The target is an NAD(P)-binding domain-containing protein from Leotiomycetes.

Target sequence: MLPIIGFFGATGGCAAACLAYCLREGYTCTALVRNADKLTKLLSAHDISASTIAAQLTVIVGNVKNAEDVRKTLFSNSGSCVDIVISGLGAAPTWKAGALVPSIDDPTVCTEATTLILSTLRAGLGDTPKQKPFIAVISTTGMSEHGRDIPLLYVPLYHWLLKVPHKDKKAMEELIIGAKDEGLIRDYCSVRATLLTDGEELGMGKIRAAVEGEDNLGEGAIGYTISRRDVGLWIFEEIVKKYQVGETTEEGRPVRGIARITY

Starting nanobody, numbered sequentially along its chain: QVQLVESGGGLVQPGGSLRLSCAASGFIFKDYTMNWVRQPPGKGLEWVSDILSVPVVATYVDSVEGRFTIIRDNDKKMVYLQMTSLKTEDTAVYYCAKDLGYAAINLLFHEGQGTQVTVSS

Modelled complex:
Amino acid sequence: MLPIIGFFGATGGCAAACLAYCLREGYTCTALVRNADKLTKLLSAHDISASTIAAQLTVIVGNVKNAEDVRKTLFSNSGSCVDIVISGLGAAPTWKAGALVPSIDDPTVCTEATTLILSTLRAGLGDTPKQKPFIAVISTTGMSEHGRDIPLLYVPLYHWLLKVPHKDKKAMEELIIGAKDEGLIRDYCSVRATLLTDGEELGMGKIRAAVEGEDNLGEGAIGYTISRRDVGLWIFEEIVKKYQVGETTEEGRPVRGIARITY
Amino acid sequence: QVQLVESGGGLVQPGGSLRLSCAASGFIFKDYTMNWVRQPPGKGLEWVSDILSVPVVATYVDSVEGRFTIIRDNDKKMVYLQMTSLKTEDTAVYYCAKDLGYAAINLLFHEGQGTQVTVSS
Repeated sequence: MLPIIGFFGATGGCAAACLAYCLREGYTCTALVRNADKLTKLLSAHDISASTIAAQLTVIVGNVKNAEDVRKTLFSNSGSCVDIVISGLGAAPTWKAGALVPSIDDPTVCTEATTLILSTLRAGLGDTPKQKPFIAVISTTGMSEHGRDIPLLYVPLYHWLLKVPHKDKKAMEELIIGAKDEGLIRDYCSVRATLLTDGEELGMGKIRAAVEGEDNLGEGAIGYTISRRDVGLWIFEEIVKKYQVGETTEEGRPVRGIARITY
Repeated sequence: QVQLVESGGGLVQPGGSLRLSCAASGFIFKDYTMNWVRQPPGKGLEWVSDILSVPVVATYVDSVEGRFTIIRDNDKKMVYLQMTSLKTEDTAVYYCAKDLGYAAINLLFHEGQGTQVTVSS
């Protein structure tokens, strides 16, 4: 029995690549997007046919800050919850005239959207849920509490330029961890990727991964870049394919916790 | 050093056409999504269009869909914005912008002076 997967931020390159892998491999998915045409173009460019999309993907056109749109993404008409949630949400860009440093128009978008996703789950699952989803979120490096998780050359960039995005992403991760601790979700993985490129997929053999709190903490998976296609591949291979419906995640079949990935 | 240099702006009448160019250097151009953003008079920046490199996919804000075409040339490290059926509300300074590649945030980077497009009768 294949899991059912709900996507937020599906037009983001990492999430779009993962969604394409899911559809290619026969998975049933839902996706909340603001622009259905953009998603269709992205999936077509990943060689996903219109017939596959029609058979396997439910597209919700809406807003991640709208509770009903979130509910439609997480729950079927019969009230069943998706088995896996994959979120690739990020802030829209803004710019100030003459500024050397880019701005963000929504410094708490990840935190706010995650809060709504979790409250929607709480309302829809009830007191003794039969099924709790596994949640994977796309995050970023430069936030480790266990020492340096970025190359030395990136330290000034991350320290001065990325404070606001990192604060939002860290708050999002804290919400997900708290949801696991209170028993609202089955388990989680925060996928902390390095700087993303639109480069070619190099494959699983080129992706390095380290989970914080493991014996190899802080010694592996420090790097500069990874392509969006390889982030999507890694999530598909290490989370989606390894998920088994009806089993607990306490033995950790999917990668869980804070995972750092890079080339 | 990342450099993005815009050109091709000018004064045109409503219904007219212009082609903007952006010359890029200082990064592996084919590995990044490129964008056009614009700043109308007295307003903040607004996103206009992007084009991915692999796969090559172009998207547009609704108000320019069907009128503007974004094109990239990875060999020459150029991005173009072909504008047709121009309207007075398209009047703005247009900037070319590079995706910054941060995993969770669609941050864009620009350093050019932009190129002024003025649509008036």

All structures and binding changes described here are computed predictions, not experimental observations.

## Trial 1: N106→Y

Binder N106 makes a backbone-to-backbone hydrogen bond with target A91. Is N106→Y expected to keep, gain or lose binding?

It is predicted to keep it, so the starting design remains the reference, the best design so far. Tyrosine gives up the bond and rests against target P93, which may offset the loss.

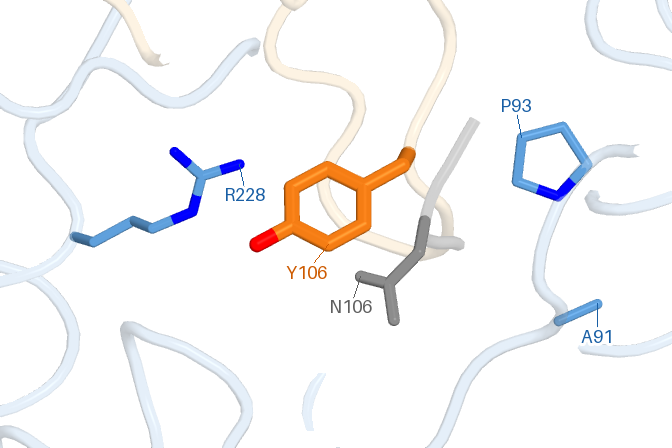
N106→Y near target A91, P93 and R228, with the old side chain gray, the new one orange and target residues blue. Each close-up shows one of several predicted models, with close polar atoms joined by dashes; some don't hold up in repeat predictions, and the text doesn't count them.

## Trial 2: Y102→F

Binder Y102 lies against target L162 and L195. If we introduce Y102→F, should we expect an improvement?

No, expect no meaningful change, and tyrosine stays. Phenylalanine keeps both contacts and adds target L157, suggesting that the ring matters more than the hydroxyl in this design.

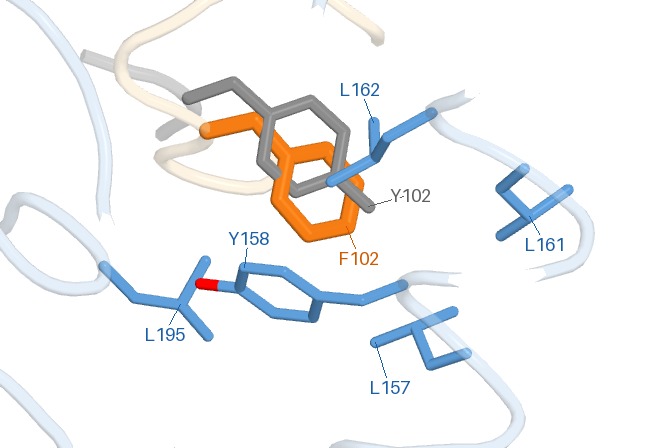
Y102→F among target L157, Y158, L161, L162 and L195.

## Trial 3: A104→E

Binder A104 touches target K169 and shares a backbone hydrogen bond with target G90. Does predicted binding rise after A104→E?

Yes, it rises, and this variant becomes the reference. Glutamate contacts target G12, C14 and L196, hydrogen-bonds to the backbone of G13 and C14, and forms a salt bridge with R228. Backbone NH groups at the start of a helix often welcome a negative charge, so this site, with an arginine nearby, probably suits a carboxylate.

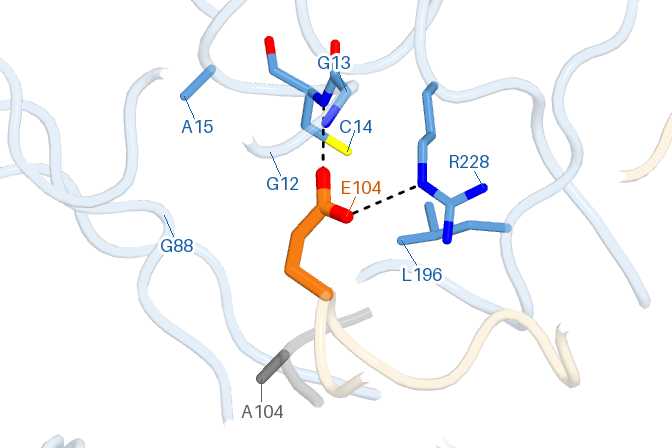
A104→E beside target G12, G13, C14, L196 and R228.

## Trial 4: Y102→L

Binder Y102 now touches target T140, L162, P165, H166 and L195, and hydrogen-bonds to both the backbone and side chain of H166. Does Y102→L damage binding?

It does in the prediction, so tyrosine stays. Leucine retains only target L162 and L195. A shorter side chain with no ring seems unable to fill the same space, and it cannot make the hydrogen bonds.

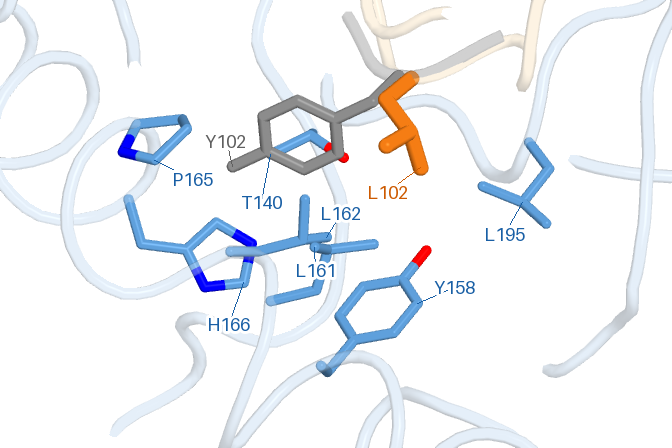
Y102→L with target T140, L162, P165, H166 and L195.

## Trial 5: E104→G

Binder E104 links the backbone of target G13 and C14 with target R228. Does E104→G help or hurt?

It hurts predicted binding, and the reference keeps glutamate. Glycine makes backbone hydrogen bonds with target G90 and A91, but these apparently cannot replace the carboxylate's hydrogen bonds and salt bridge.

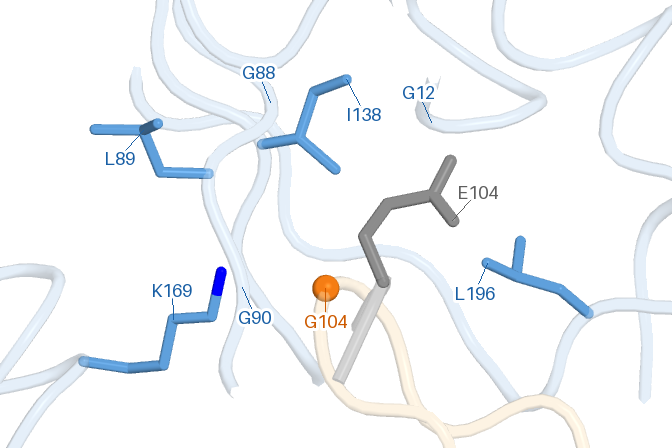
E104→G near target G12, G88, G90, K169 and L196.

## Trial 6: L107→Y

Binder L107 leans on target I104. Would you expect L107→Y to keep, gain or lose binding?

Binding is predicted to hold steady, leaving the reference unchanged. Tyrosine spreads across target P102, I104, L161, L162 and P165 and hydrogen-bonds to the backbone of L161. The contacts do not explain why this broader footprint brings no benefit.

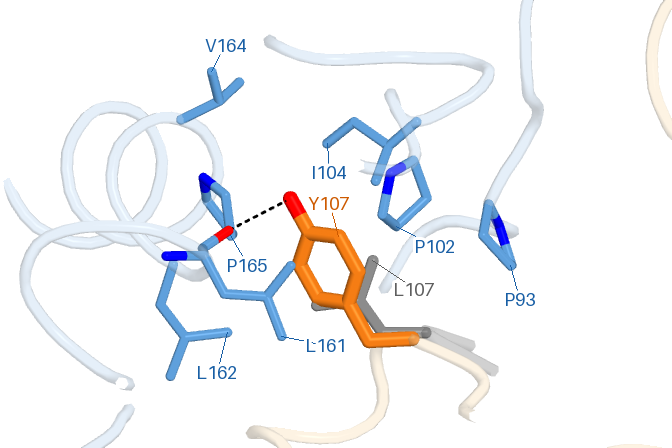
L107→Y with target P102, I104, L161, L162 and P165.

## Trial 7: N106→P

Binder N106 has its backbone bond to target A91 and, in the current reference, also touches target P93. Should we expect N106→P to improve the binder?

No, expect much the same binding, so asparagine stays. Proline has no backbone NH and the bond disappears, but its ring lies along target A91, A92 and P93. That packing plausibly compensates.

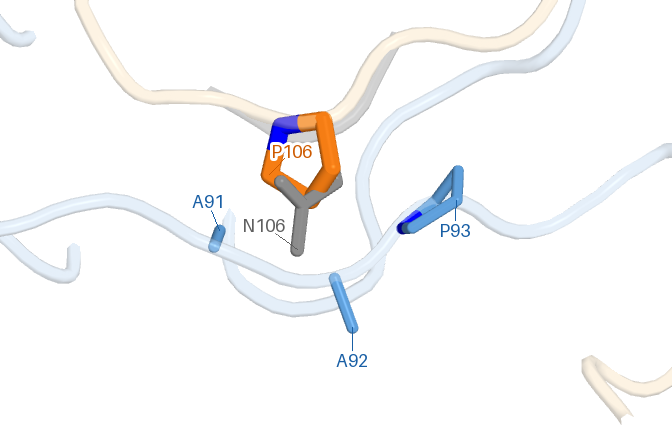
N106→P alongside target A91, A92 and P93.

## Trial 8: E104→D

Binder E104 sits against target G12, C14 and L196, bonded to the G13 and C14 backbone and paired with R228. Does binding rise after E104→D?

No, predicted binding stays flat, and glutamate is retained. Aspartate preserves both hydrogen bonds and the salt bridge despite being one carbon shorter, although some neighbouring contacts shift. Since alanine and glycine both fare worse, the carboxylate appears more important than its exact reach.

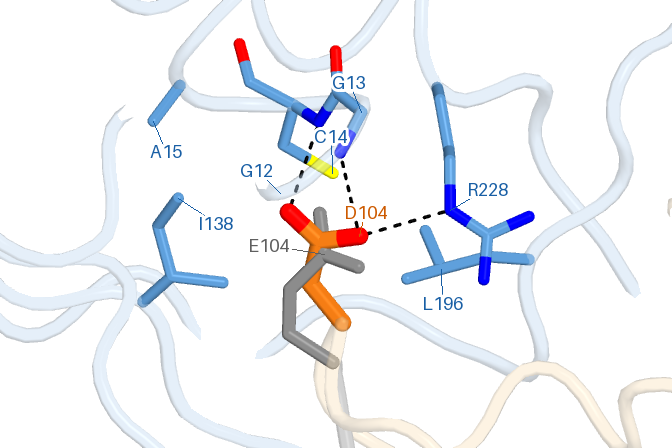
E104→D beside target G12, G13, C14, L196 and R228.

## Trial 9: V54→N

The backbone of binder V54 hydrogen-bonds to target R229. Is V54→N harmful to binding?

It is not; predicted binding improves, and N54 joins the reference. Asparagine only grazes target D198, G199, E200 and R229, so direct contacts do not account for the gain. A polar amide may simply suit these charged surroundings better than valine does.

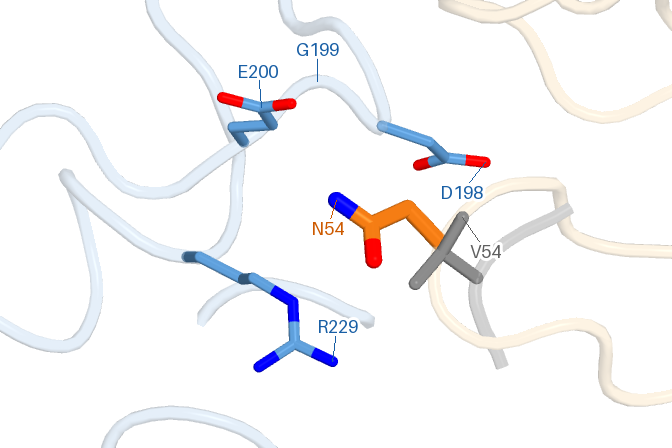
V54→N near target D198, G199, E200 and R229.

## Trial 10: N106→E

Binder N106 still bonds through its backbone to target A91 and touches target P93. Does N106→E help or hurt?

It is predicted to hurt and is set aside. Glutamate keeps only the contact with target P93. Tyrosine and proline lose the same hydrogen bond without penalty, so a likelier cause is the negative charge, placed beside a nonpolar loop with no partner.

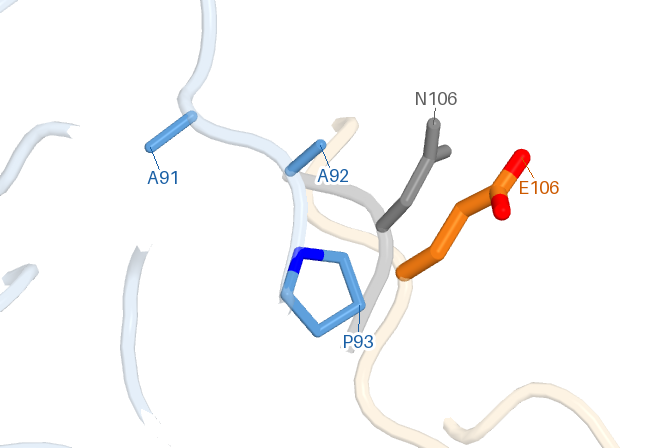
N106→E alongside target A91, A92 and P93.

## Trial 11: A103→P

Binder A103 contacts only target T140. Is A103→P likely to keep, gain or lose binding?

It is predicted to gain, and the substitution is carried forward. Proline fits against target T140, A193 and L196, while its backbone hydrogen-bonds to target K169. The ring probably fills spare room, and it may also stiffen the loop between binder Y102 and E104.

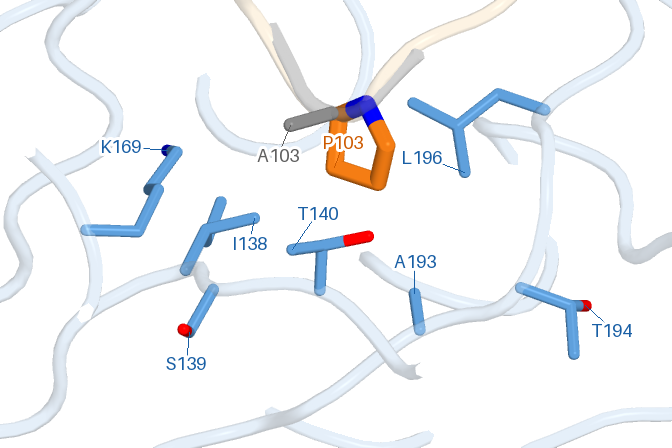
A103→P among target T140, K169, A193 and L196.

## Trial 12: D99→P + Y102→K

Binder D99 forms a salt bridge with target R228. Binder Y102 contacts target T140, L162, P165, H166 and K169, with hydrogen bonds to P165 and H166. If we introduce D99→P + Y102→K, should the binder improve?

No, expect a steep decline; neither substitution is kept. Proline finds no lasting target contact, while lysine touches target H146, L162 and L195 without tyrosine's hydrogen bonds. The lost salt bridge and the lost ring could both contribute, and this trial cannot separate them.

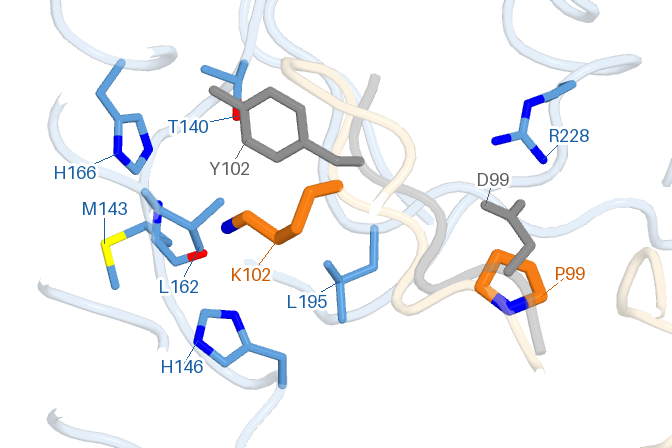
D99→P + Y102→K with target T140, H146, L162, H166, L195 and R228.

## Trial 13: L100→P

Binder L100 merely brushes target L161, L162 and L195. Does binding rise after L100→P?

No, predicted binding falls sharply, so leucine stays. Proline has only a faint contact with target L195, and binder Y102 loses its hold on target T140 and P165. Proline's restricted backbone may distort the loop, which would explain how a residue with so little contact can matter so much.

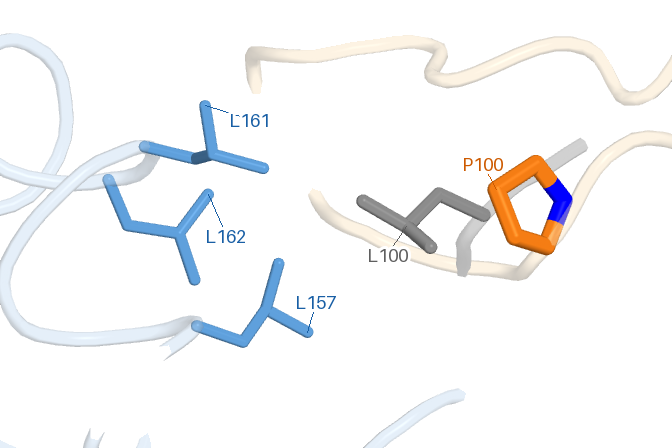
L100→P near target L157, L161 and L162.

## Trial 14: Y102→L beside P103

With N54 and P103 in the reference, binder Y102 spans target T140, L162, P165, H166 and K169. Does Y102→L damage binding in this setting?

It does; predicted binding suffers badly, and the reference stands. Leucine again reaches only target L162 and L195, and binder P103 loses its bond to target K169 and its contact with target A193. The penalty exceeds that in trial 4, perhaps because tyrosine also helps seat the neighbouring proline.

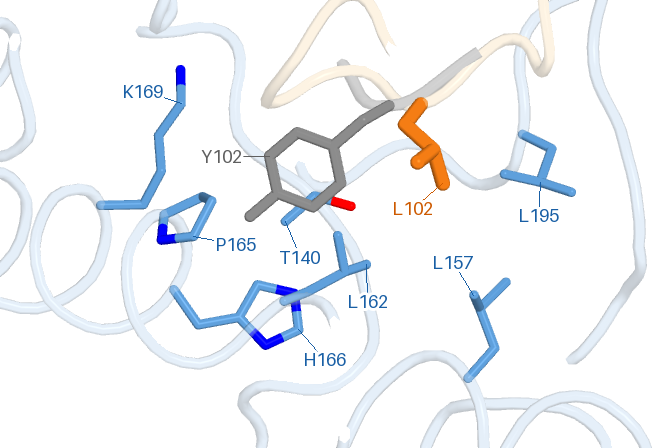
Y102→L with target T140, L162, P165, H166, K169 and L195.

## Trial 15: A58→Y

Binder A58 lies just within reach of target K41. Does A58→Y help or hurt?

Neither, according to the prediction, so alanine stays. Tyrosine also makes only glancing contact with that lysine, suggesting that the added bulk finds little to settle against.

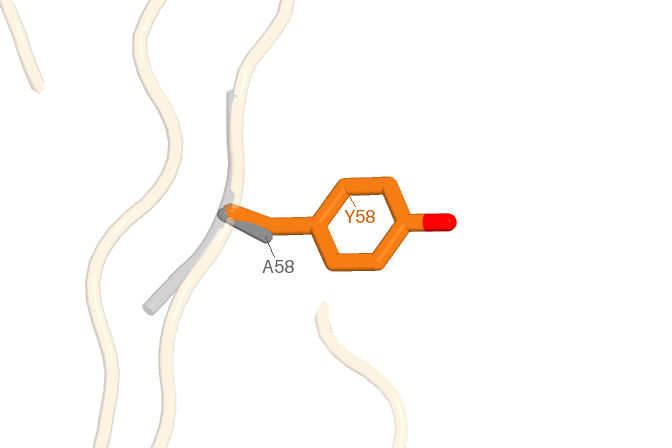
A58→Y, with no target residue near enough to be drawn.

## Trial 16: A58→D + L108→I

Binder A58 skims target K41, while binder L108 rests on target P93 and W95. Is A58→D + L108→I expected to keep, gain or lose binding?

A gain is expected, and both substitutions enter the reference. Binder D58 forms a salt bridge and a backbone hydrogen bond with target K41, while I108 keeps leucine's two partners. Elsewhere, binder L100 settles against target L195, and binder F109 against target P102. The new charge pair is a plausible cause, but neither substitution is tested alone, so neither can take the credit.

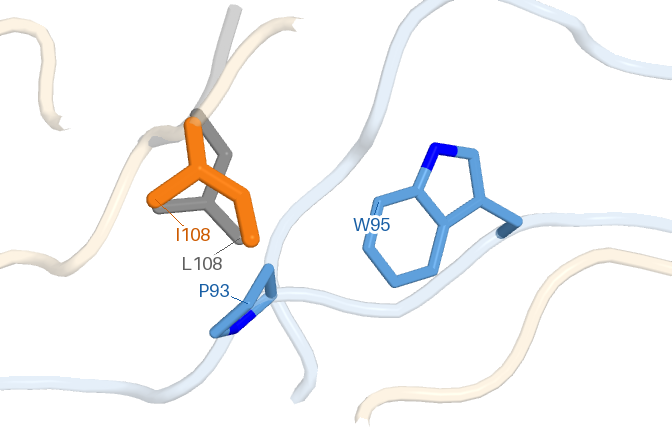
L108→I against target P93 and W95.

## Trial 17: L100→N + L107→D

Binder L100 now lies on target L195, and binder L107 on target I104. Should we expect L100→N + L107→D to improve the binder?

No, expect a large drop, and both leucines stay. Asparagine scarcely reaches target L195, aspartate only brushes target P93, and binder D58 loses its salt bridge. Polar side chains probably suit these hydrophobic surfaces poorly, though each substitution's share of the loss is unknown.

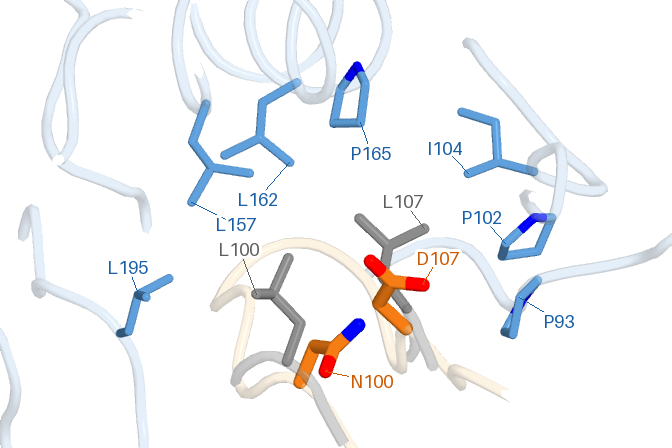
L100→N + L107→D near target P93, I104, L162 and L195.

## What the predictions favor

The best design overall is the reference from trial 16. It carries V54→N + A58→D + A103→P + A104→E + L108→I and is predicted to bind far better than the start, with a confidently modelled interface.

Final sequence: QVQLVESGGGLVQPGGSLRLSCAASGFIFKDYTMNWVRQPPGKGLEWVSDILSNPVVDTYVDSVEGRFTIIRDNDKKMVYLQMTSLKTEDTAVYYCAKDLGYPEINLIFHEGQGTQVTVSS

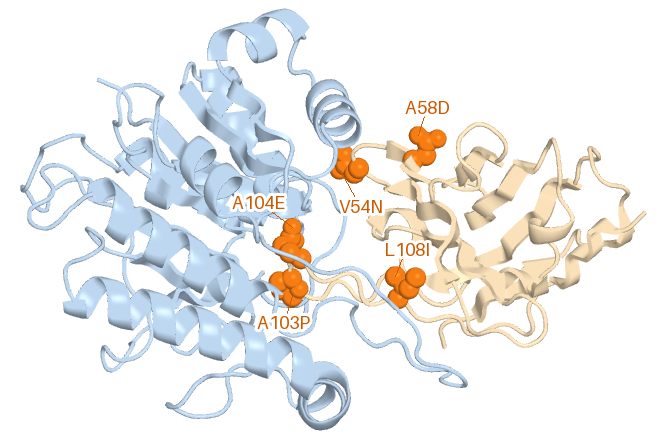
The whole final complex, with the target pale blue, the binder pale orange and side chains that differ from the start as orange spheres.

The predictions place the heart of the interface in binder residues 99 to 109. They favor a carboxylate at 104, either glutamate or aspartate, to meet target G13, C14 and R228. Beside it they favor proline at 103 and an aromatic ring at 102. Tyrosine is the best-supported choice there, since phenylalanine is tested only before the hydrogen bonds to target H166 appear.

Around this core, the predictions favor hydrophobic side chains at binder 100, 107 and 108, facing target L195, I104 and the P93 and W95 pair respectively. Binder D99 is retained as a second partner for target R228. Outside the loop, asparagine is preferred to valine at binder 54, and in the final model it hydrogen-bonds to target R229 and the backbone of G199. Aspartate at binder 58, opposite target K41, is favored in combination with binder I108.

The predictions argue against alanine or glycine at binder 104, leucine at 102, proline at 100 and glutamate at 106, as well as the pairs D99→P + Y102→K and L100→N + L107→D. Extra bulk alone offers little, as tyrosine at binder 58, 106 or 107 leaves predicted binding about where it is.